A nanobody against a Listeria DUF3116 protein

The target was a DUF3116 domain-containing protein from Listeria.

Target sequence: MERPTEAVIYQILSRTEDANATMDHLMYERMSFPGAKSFTKNQLLFAVYWLEENEFVFRSTDGRTTRYFRTTKGNAKLAETERIHLNMTK

Starting nanobody, numbered sequentially along the chain: DVQLVESGGGLVQAGGSLRLSCAASGFTFDKGLMYWGRQAPGKGREWVSGIYLSTGVTAYASSVKGRFTISRDNAKNTLYLQMNNLKPEDTALYYCVKVKGGRGVAGLDDDAAGYWGQGTQVTVSS

All structures and binding outcomes described here came from computation, and none was measured.

The first step was p.Leu33Trp/p.Ile51Ala/p.Tyr52His. Leu33 in the binder's CDR1 rested against target Phe58, which Ile51 in CDR2 only grazed. Binder Tyr52 lay against target Glu55 and Phe58 and hydrogen-bonded to the backbone of target Val57. The variant was predicted to bind worse and was set aside. It could not be placed reliably on the target, but disturbed packing around Phe58 was a plausible cause.

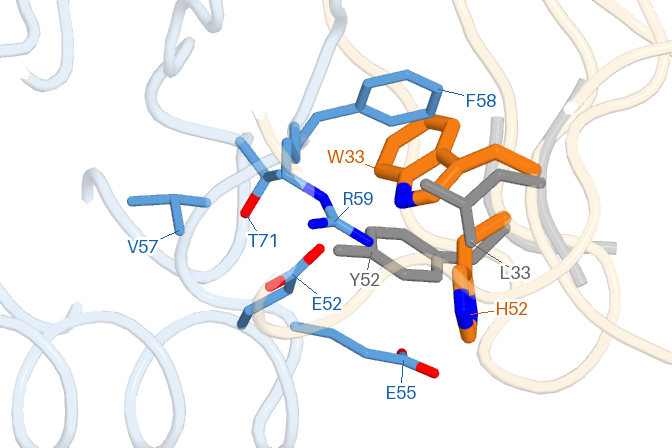
Substitutions p.Leu33Trp/p.Tyr52His overlaid on the earlier pose near target Glu55 and Phe58, with old side chains gray, new ones orange and target residues blue. Dashes in these pictures mark polar contacts in a single prediction; only those that persist from model to model count as bonds in the text.

Step two tried p.Thr55Ser/p.Val57Ala/p.Gly107Thr on the starting design. In CDR2, Thr55 touched and hydrogen-bonded to target Glu55, and Val57 met target Thr71 and Lys73. Gly107 in CDR3 had no lasting contact. This variant was predicted to bind better and became the best design so far. Ser55 kept the hydrogen bond, Ala57 kept both neighbours, and Thr107 reached target Thr61. The pose shifted: binder Tyr52 gained target Val57 and Thr71, binder Ser54 bonded to Glu55, and binder Tyr35 left Phe58. Smaller CDR2 side chains may have let the loop settle closer, although no substitution could be credited alone.

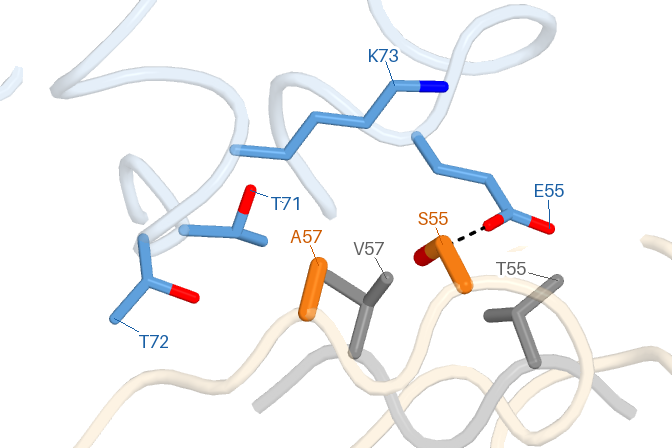
Substitutions p.Thr55Ser/p.Val57Ala beside target Glu55, Thr71 and Lys73.

Next came p.Ala57Phe/p.Leu108Phe. Ala57 sat against target Thr71 and Lys73, while Leu108 in CDR3 touched target Asp62 and paired its backbone with that of target Thr61. The variant was predicted to bind far worse. No dependable pose emerged, and one or both sites may have lacked room for an aromatic ring.

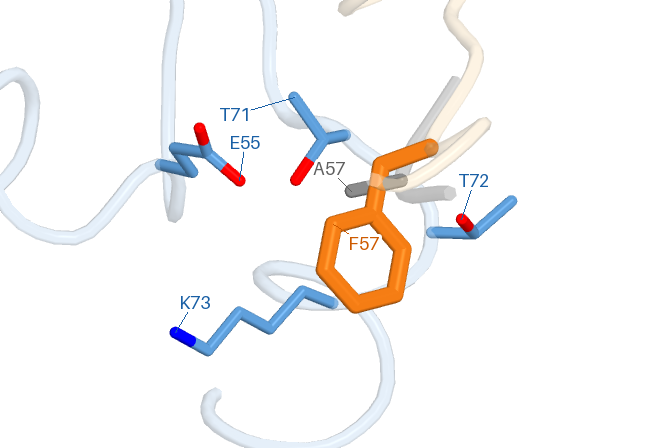
Substitution p.Ala57Phe beside target Thr71, Thr72 and Lys73.

Step four was p.Tyr52Lys/p.Leu108Arg/p.Asp109Tyr. Tyr52 now lay among target Glu55, Val57, Phe58 and Thr71. In CDR3, Leu108 and Asp109 both touched target Asp62 and bonded to the backbones of target Thr61 and Gly63, respectively. Predicted binding was far worse, with no trustworthy pose. Positive charges introduced near acidic target residues apparently could not make up for what was removed.

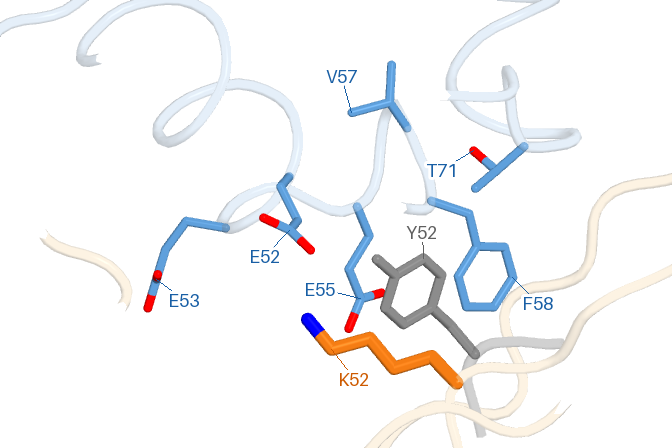
Substitution p.Tyr52Lys among target Glu55, Val57, Phe58 and Thr71.

In p.Ser55Thr/p.Ala57Thr/p.Thr107Gly, two positions returned to their starting residues. Ser55 had bonded to target Glu55, Ala57 had touched target Thr71 and Lys73, and Thr107 had met target Thr61. This combination was predicted to bind worse. Both new threonines bonded to Glu55, and the Gly107 backbone bonded to target Arg59. However, the pose moved, separating binder Tyr52 from Thr71 and binder Val105 and Ala106 from Arg59. The new hydrogen bonds seemed to be worth less than the contacts lost.

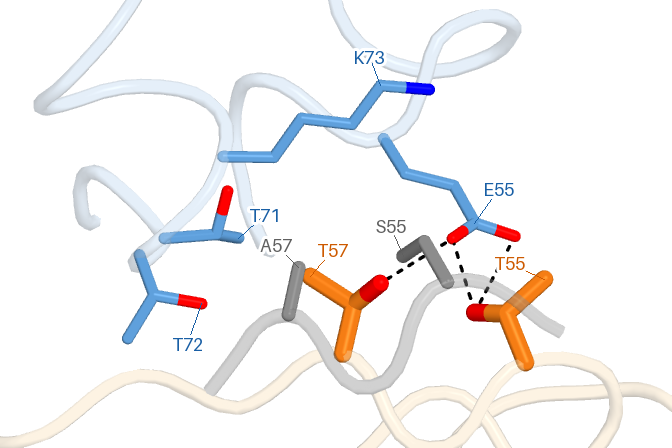
Substitutions p.Ser55Thr/p.Ala57Thr near target Glu55, Thr71 and Lys73.

Step six, p.Tyr52Arg/p.Ser54Asn/p.Val105Leu, replaced the ring beside target Phe58, a hydroxyl bonded to target Glu55, and a CDR3 side chain resting on target Arg59. The result was predicted to bind far worse. Its contacts could not be established, though loss of the tyrosine's packing was a reasonable suspect.

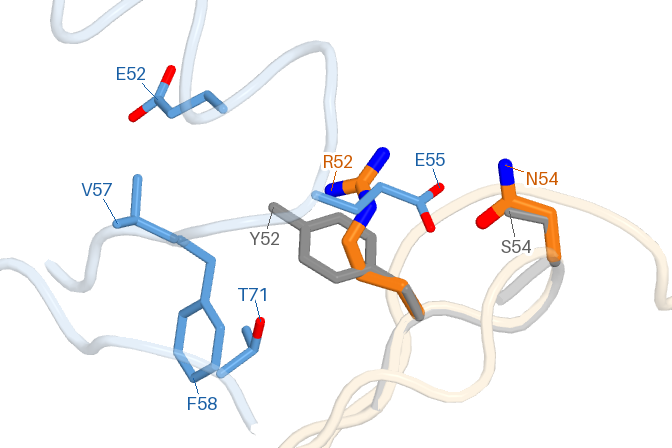
Substitutions p.Tyr52Arg/p.Ser54Asn overlaid on the earlier pose near target Glu55 and Phe58.

The seventh step was p.Ser55Asn/p.Ala57Glu/p.Thr58Ile, all in CDR2. Ser55 bonded to target Glu55, Ala57 touched target Thr71 and Lys73, and Thr58 held target Thr72 through its backbone. Binding was predicted to be far worse, and the placement was uncertain. A glutamate might have paired with Lys73, but it would also have brought bulk and negative charge near Glu55.

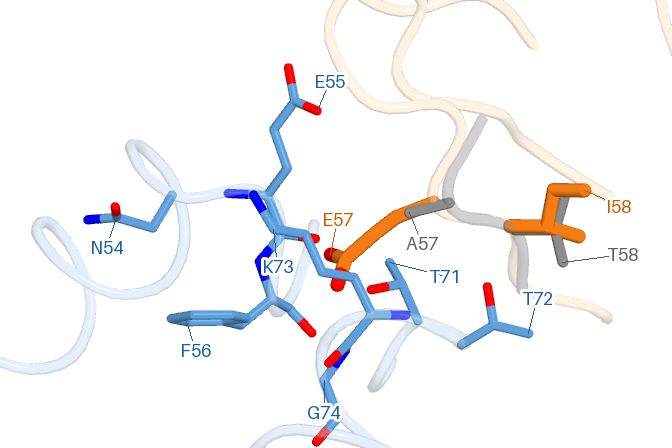
Substitutions p.Ala57Glu/p.Thr58Ile overlaid on the earlier pose near target Glu55, Thr72 and Lys73.

Step eight introduced two aspartates, p.Ser54Asp/p.Ala106Asp. Ser54 bonded to target Glu55, while Ala106 in CDR3 touched target Ser60 and paired with the backbone of target Arg59 and Thr61. The variant was predicted to bind far worse. Asp54 placed a like charge beside Glu55, Asp106 held no steady contact, and binder Val105 lost Arg59. Repulsion and release of CDR3 from the target strand probably both contributed.

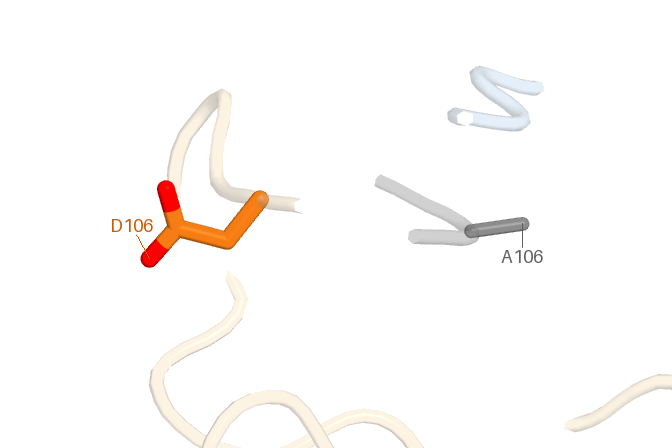
Substitution p.Ala106Asp, with the old binder overlaid on the new pose and no target residue near enough to draw.

With p.Tyr52His/p.Ser54Tyr, step nine changed the ring that bonded to the target Val57 backbone and the serine that bonded to target Glu55. It was predicted to bind far worse and gave no reliable complex. Histidine may have been too short to reproduce the tyrosine's bond, and a tyrosine two positions along did not appear to compensate.

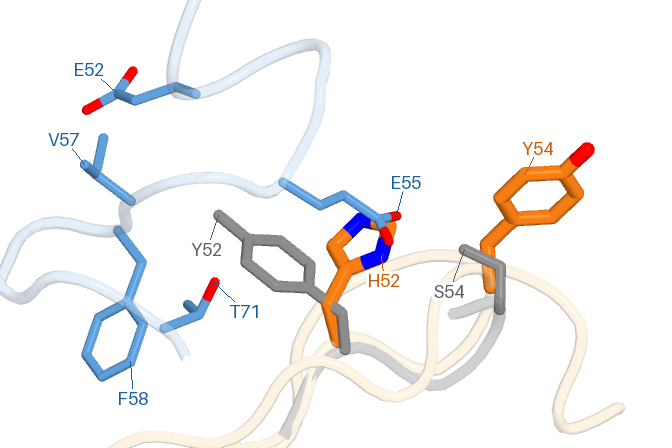
Substitutions p.Tyr52His/p.Ser54Tyr overlaid on the earlier pose near target Glu55, Val57 and Phe58.

Step ten was p.Tyr52Leu/p.Asp109Arg. Tyr52 occupied the patch around target Phe58, and Asp109 contacted target Asp62 and Gly63. The prediction was for far worse binding, without a settled pose. Leucine offered hydrophobic surface but no hydroxyl, which may have mattered, although the effect of the charge reversal could not be separated.

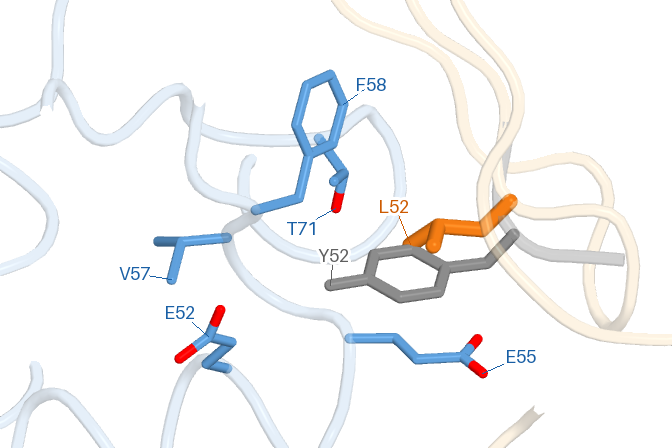
Substitution p.Tyr52Leu among target Glu55, Val57, Phe58 and Thr71.

The following step, p.Tyr52Ser/p.Ser54Asn/p.Ser55Met, altered three binder residues around target Glu55, the first lying against it and the others hydrogen-bonding to it. This design was predicted to bind far worse. Its position was unresolved, but removing the ring and both original serines plausibly left CDR2 with little grip.

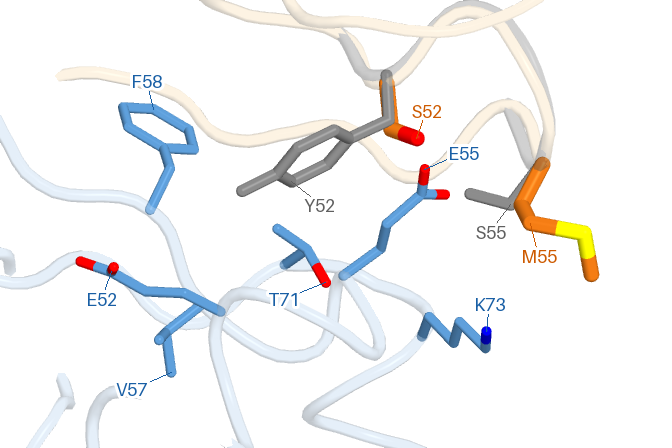
Substitutions p.Tyr52Ser/p.Ser55Met overlaid on the earlier pose near target Glu55, Phe58 and Lys73.

Step twelve was p.Ser55Thr/p.Val105Thr. Ser55 bonded to target Glu55, and Val105 leaned on target Arg59. The variant was predicted to bind far worse, so the step two design remained the best so far. Thr55 kept its hydrogen bond, and Thr105 kept the contact with Arg59 while adding a bond to it. These contacts did not explain the loss.

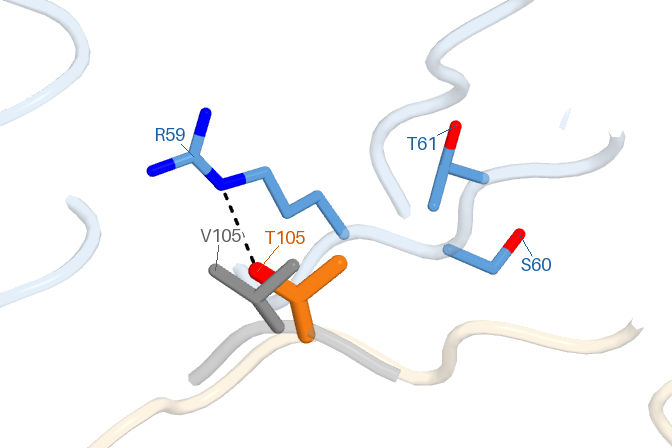
Substitution p.Val105Thr beside target Arg59, Ser60 and Thr61.

Step thirteen made the single substitution p.Ala106Leu. The alanine touched target Ser60, between its backbone bonds to target Arg59 and Thr61. The leucine variant was predicted to bind better and was carried forward. It preserved those contacts and also reached target Phe58. Covering more of that ring probably outweighed the loss of binder Trp47 from Ser60, binder Leu108 from Asp62, and the bond from binder Ser54 to Glu55.

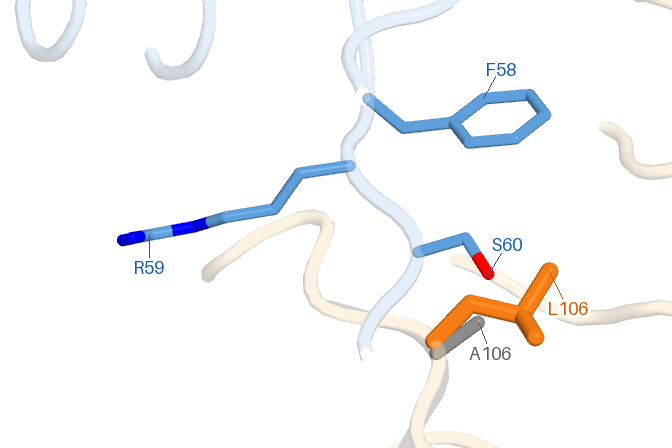
Substitution p.Ala106Leu beside target Phe58, Arg59 and Ser60.

On this new background, p.Tyr52Lys was tried alone. Tyr52 still touched target Glu55, Val57, Phe58 and Thr71 and bonded to the Val57 backbone. The variant was predicted to bind far worse and had no convincing pose. Here the loss belonged to one position, suggesting that a flexible cation could not replace a flat ring tipped with a hydroxyl, even beside a glutamate.

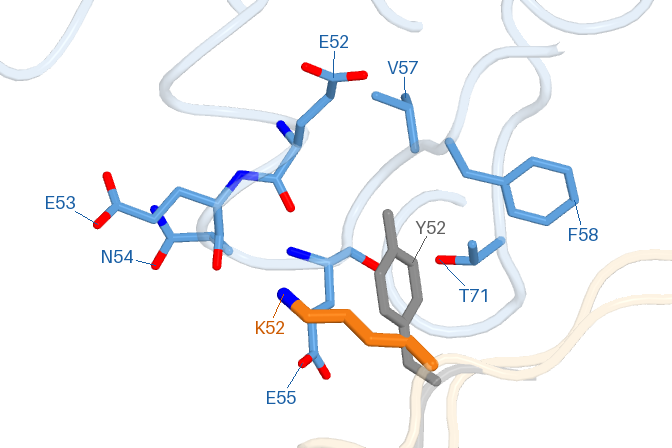
Substitution p.Tyr52Lys overlaid on the earlier pose near target Glu55, Val57 and Phe58.

Step fifteen, p.Arg103Ser/p.Asp109Trp, lay within CDR3. Arg103 only brushed target Tyr49 and Arg59, and Asp109 rested against target Asp62. Far worse binding was predicted. Ser103 made no lasting contact, Trp109 still met Asp62, and binder Ser54 regained Glu55. However, binder Gly104 lost its backbone bond to Arg59 and binder Leu106 left Phe58, so changes on the flanks may have unseated the middle of the loop.

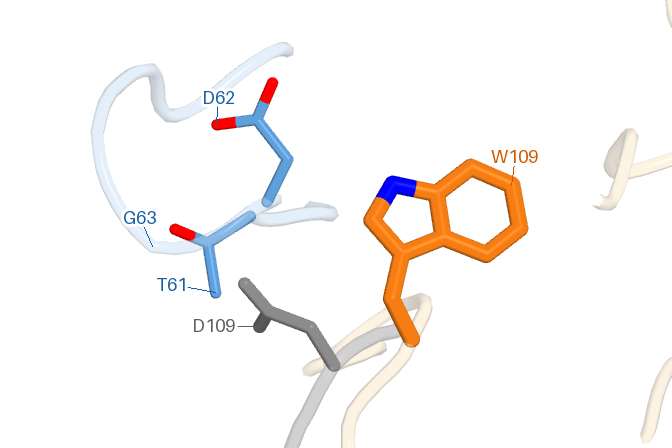
Substitution p.Asp109Trp beside target Thr61, Asp62 and Gly63.

Then came p.Tyr52Pro/p.Gly56Ser/p.Ala57Val. Tyr52 held its patch around target Phe58, Gly56 skimmed target Thr72, and Ala57 touched target Thr71. The variant was predicted to bind far worse and could not be positioned with confidence. Proline removed the aromatic ring and hydroxyl and, together with the loss of glycine, may have reshaped CDR2.

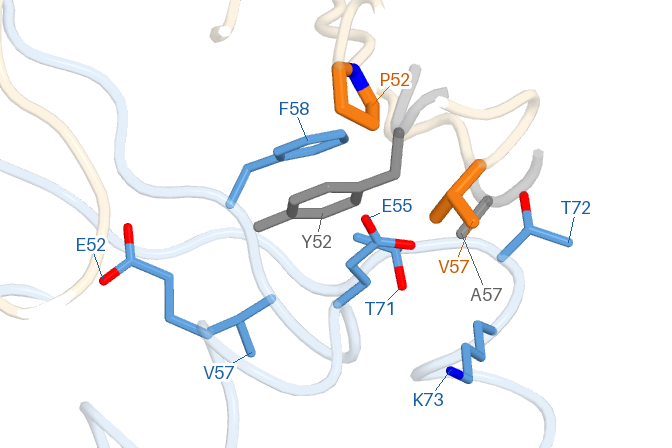
Substitutions p.Tyr52Pro/p.Ala57Val near target Glu55, Phe58 and Thr71.

Step seventeen was p.Leu106Ile/p.Ala112Ser. Leu106 touched target Phe58 and Ser60 and paired with the backbone of target Arg59 and Thr61, whereas Ala112 in CDR3 had no steady partner. This variant was predicted to bind better, and both substitutions were kept. Ile106 made the same contacts and Ser112 gained none, leaving the improvement unexplained. The preference of β-branched isoleucine for a strand conformation was one possibility, but Ser112 could also have contributed.

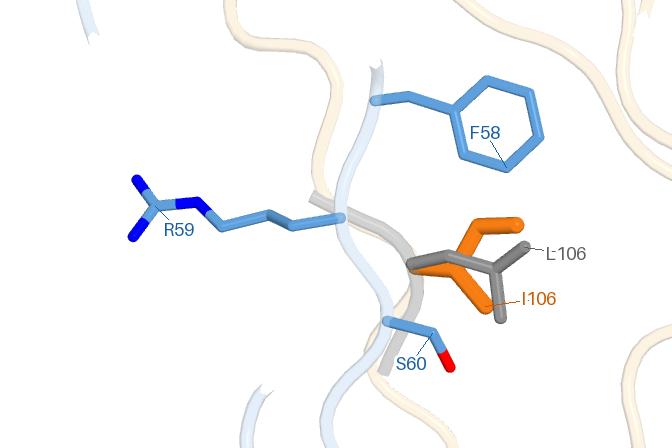
Substitution p.Leu106Ile beside target Phe58, Arg59 and Ser60.

The best design overall carried p.Thr55Ser/p.Val57Ala/p.Ala106Ile/p.Gly107Thr/p.Ala112Ser. It was predicted to bind far better than the starting nanobody, with moderate confidence in the modelled interface.

Final sequence: DVQLVESGGGLVQAGGSLRLSCAASGFTFDKGLMYWGRQAPGKGREWVSGIYLSSGATAYASSVKGRFTISRDNAKNTLYLQMNNLKPEDTALYYCVKVKGGRGVITLDDDSAGYWGQGTQVTVSS

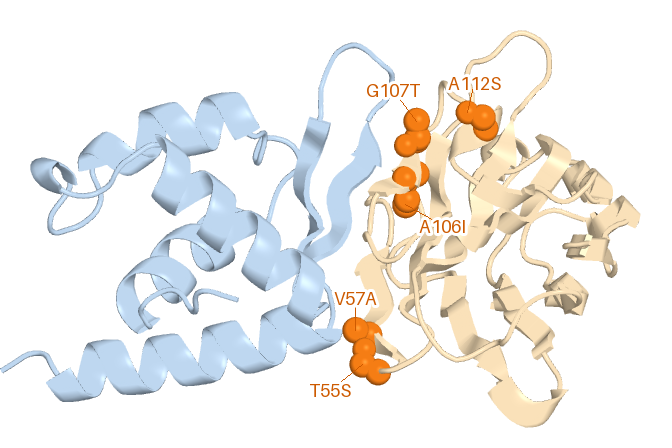
The whole final complex, with the target pale blue, the binder pale orange and side chains that differ from the start as orange spheres.

Taken together, the predictions favored a binder that surrounded target Phe58 and paired with the adjoining strand. Binder Leu33, Trp47, Tyr52, Ala59 and Ile106 covered that ring, while the backbones of binder residues 104, 106 and 108 bonded to target Arg59 and Thr61. Position 106 did best with a larger aliphatic side chain, flanked by Val105 and Thr107. Position 52 favored tyrosine: every variant lacking it fared worse, although only lysine was tested alone. Elsewhere in CDR2, the favored arrangement was a small hydroxyl at 55 for target Glu55, alanine at 57 against target Thr71 and Lys73, and the Thr58 backbone bonded to target Thr72.

The predictions argued against replacing binder Tyr52 and, less directly because the substitutions came in groups, against aspartate at binder positions 54 and 106, large side chains at 57, and bulky replacements for Asp109. Extra hydrogen bonds were no assurance of better predicted binding.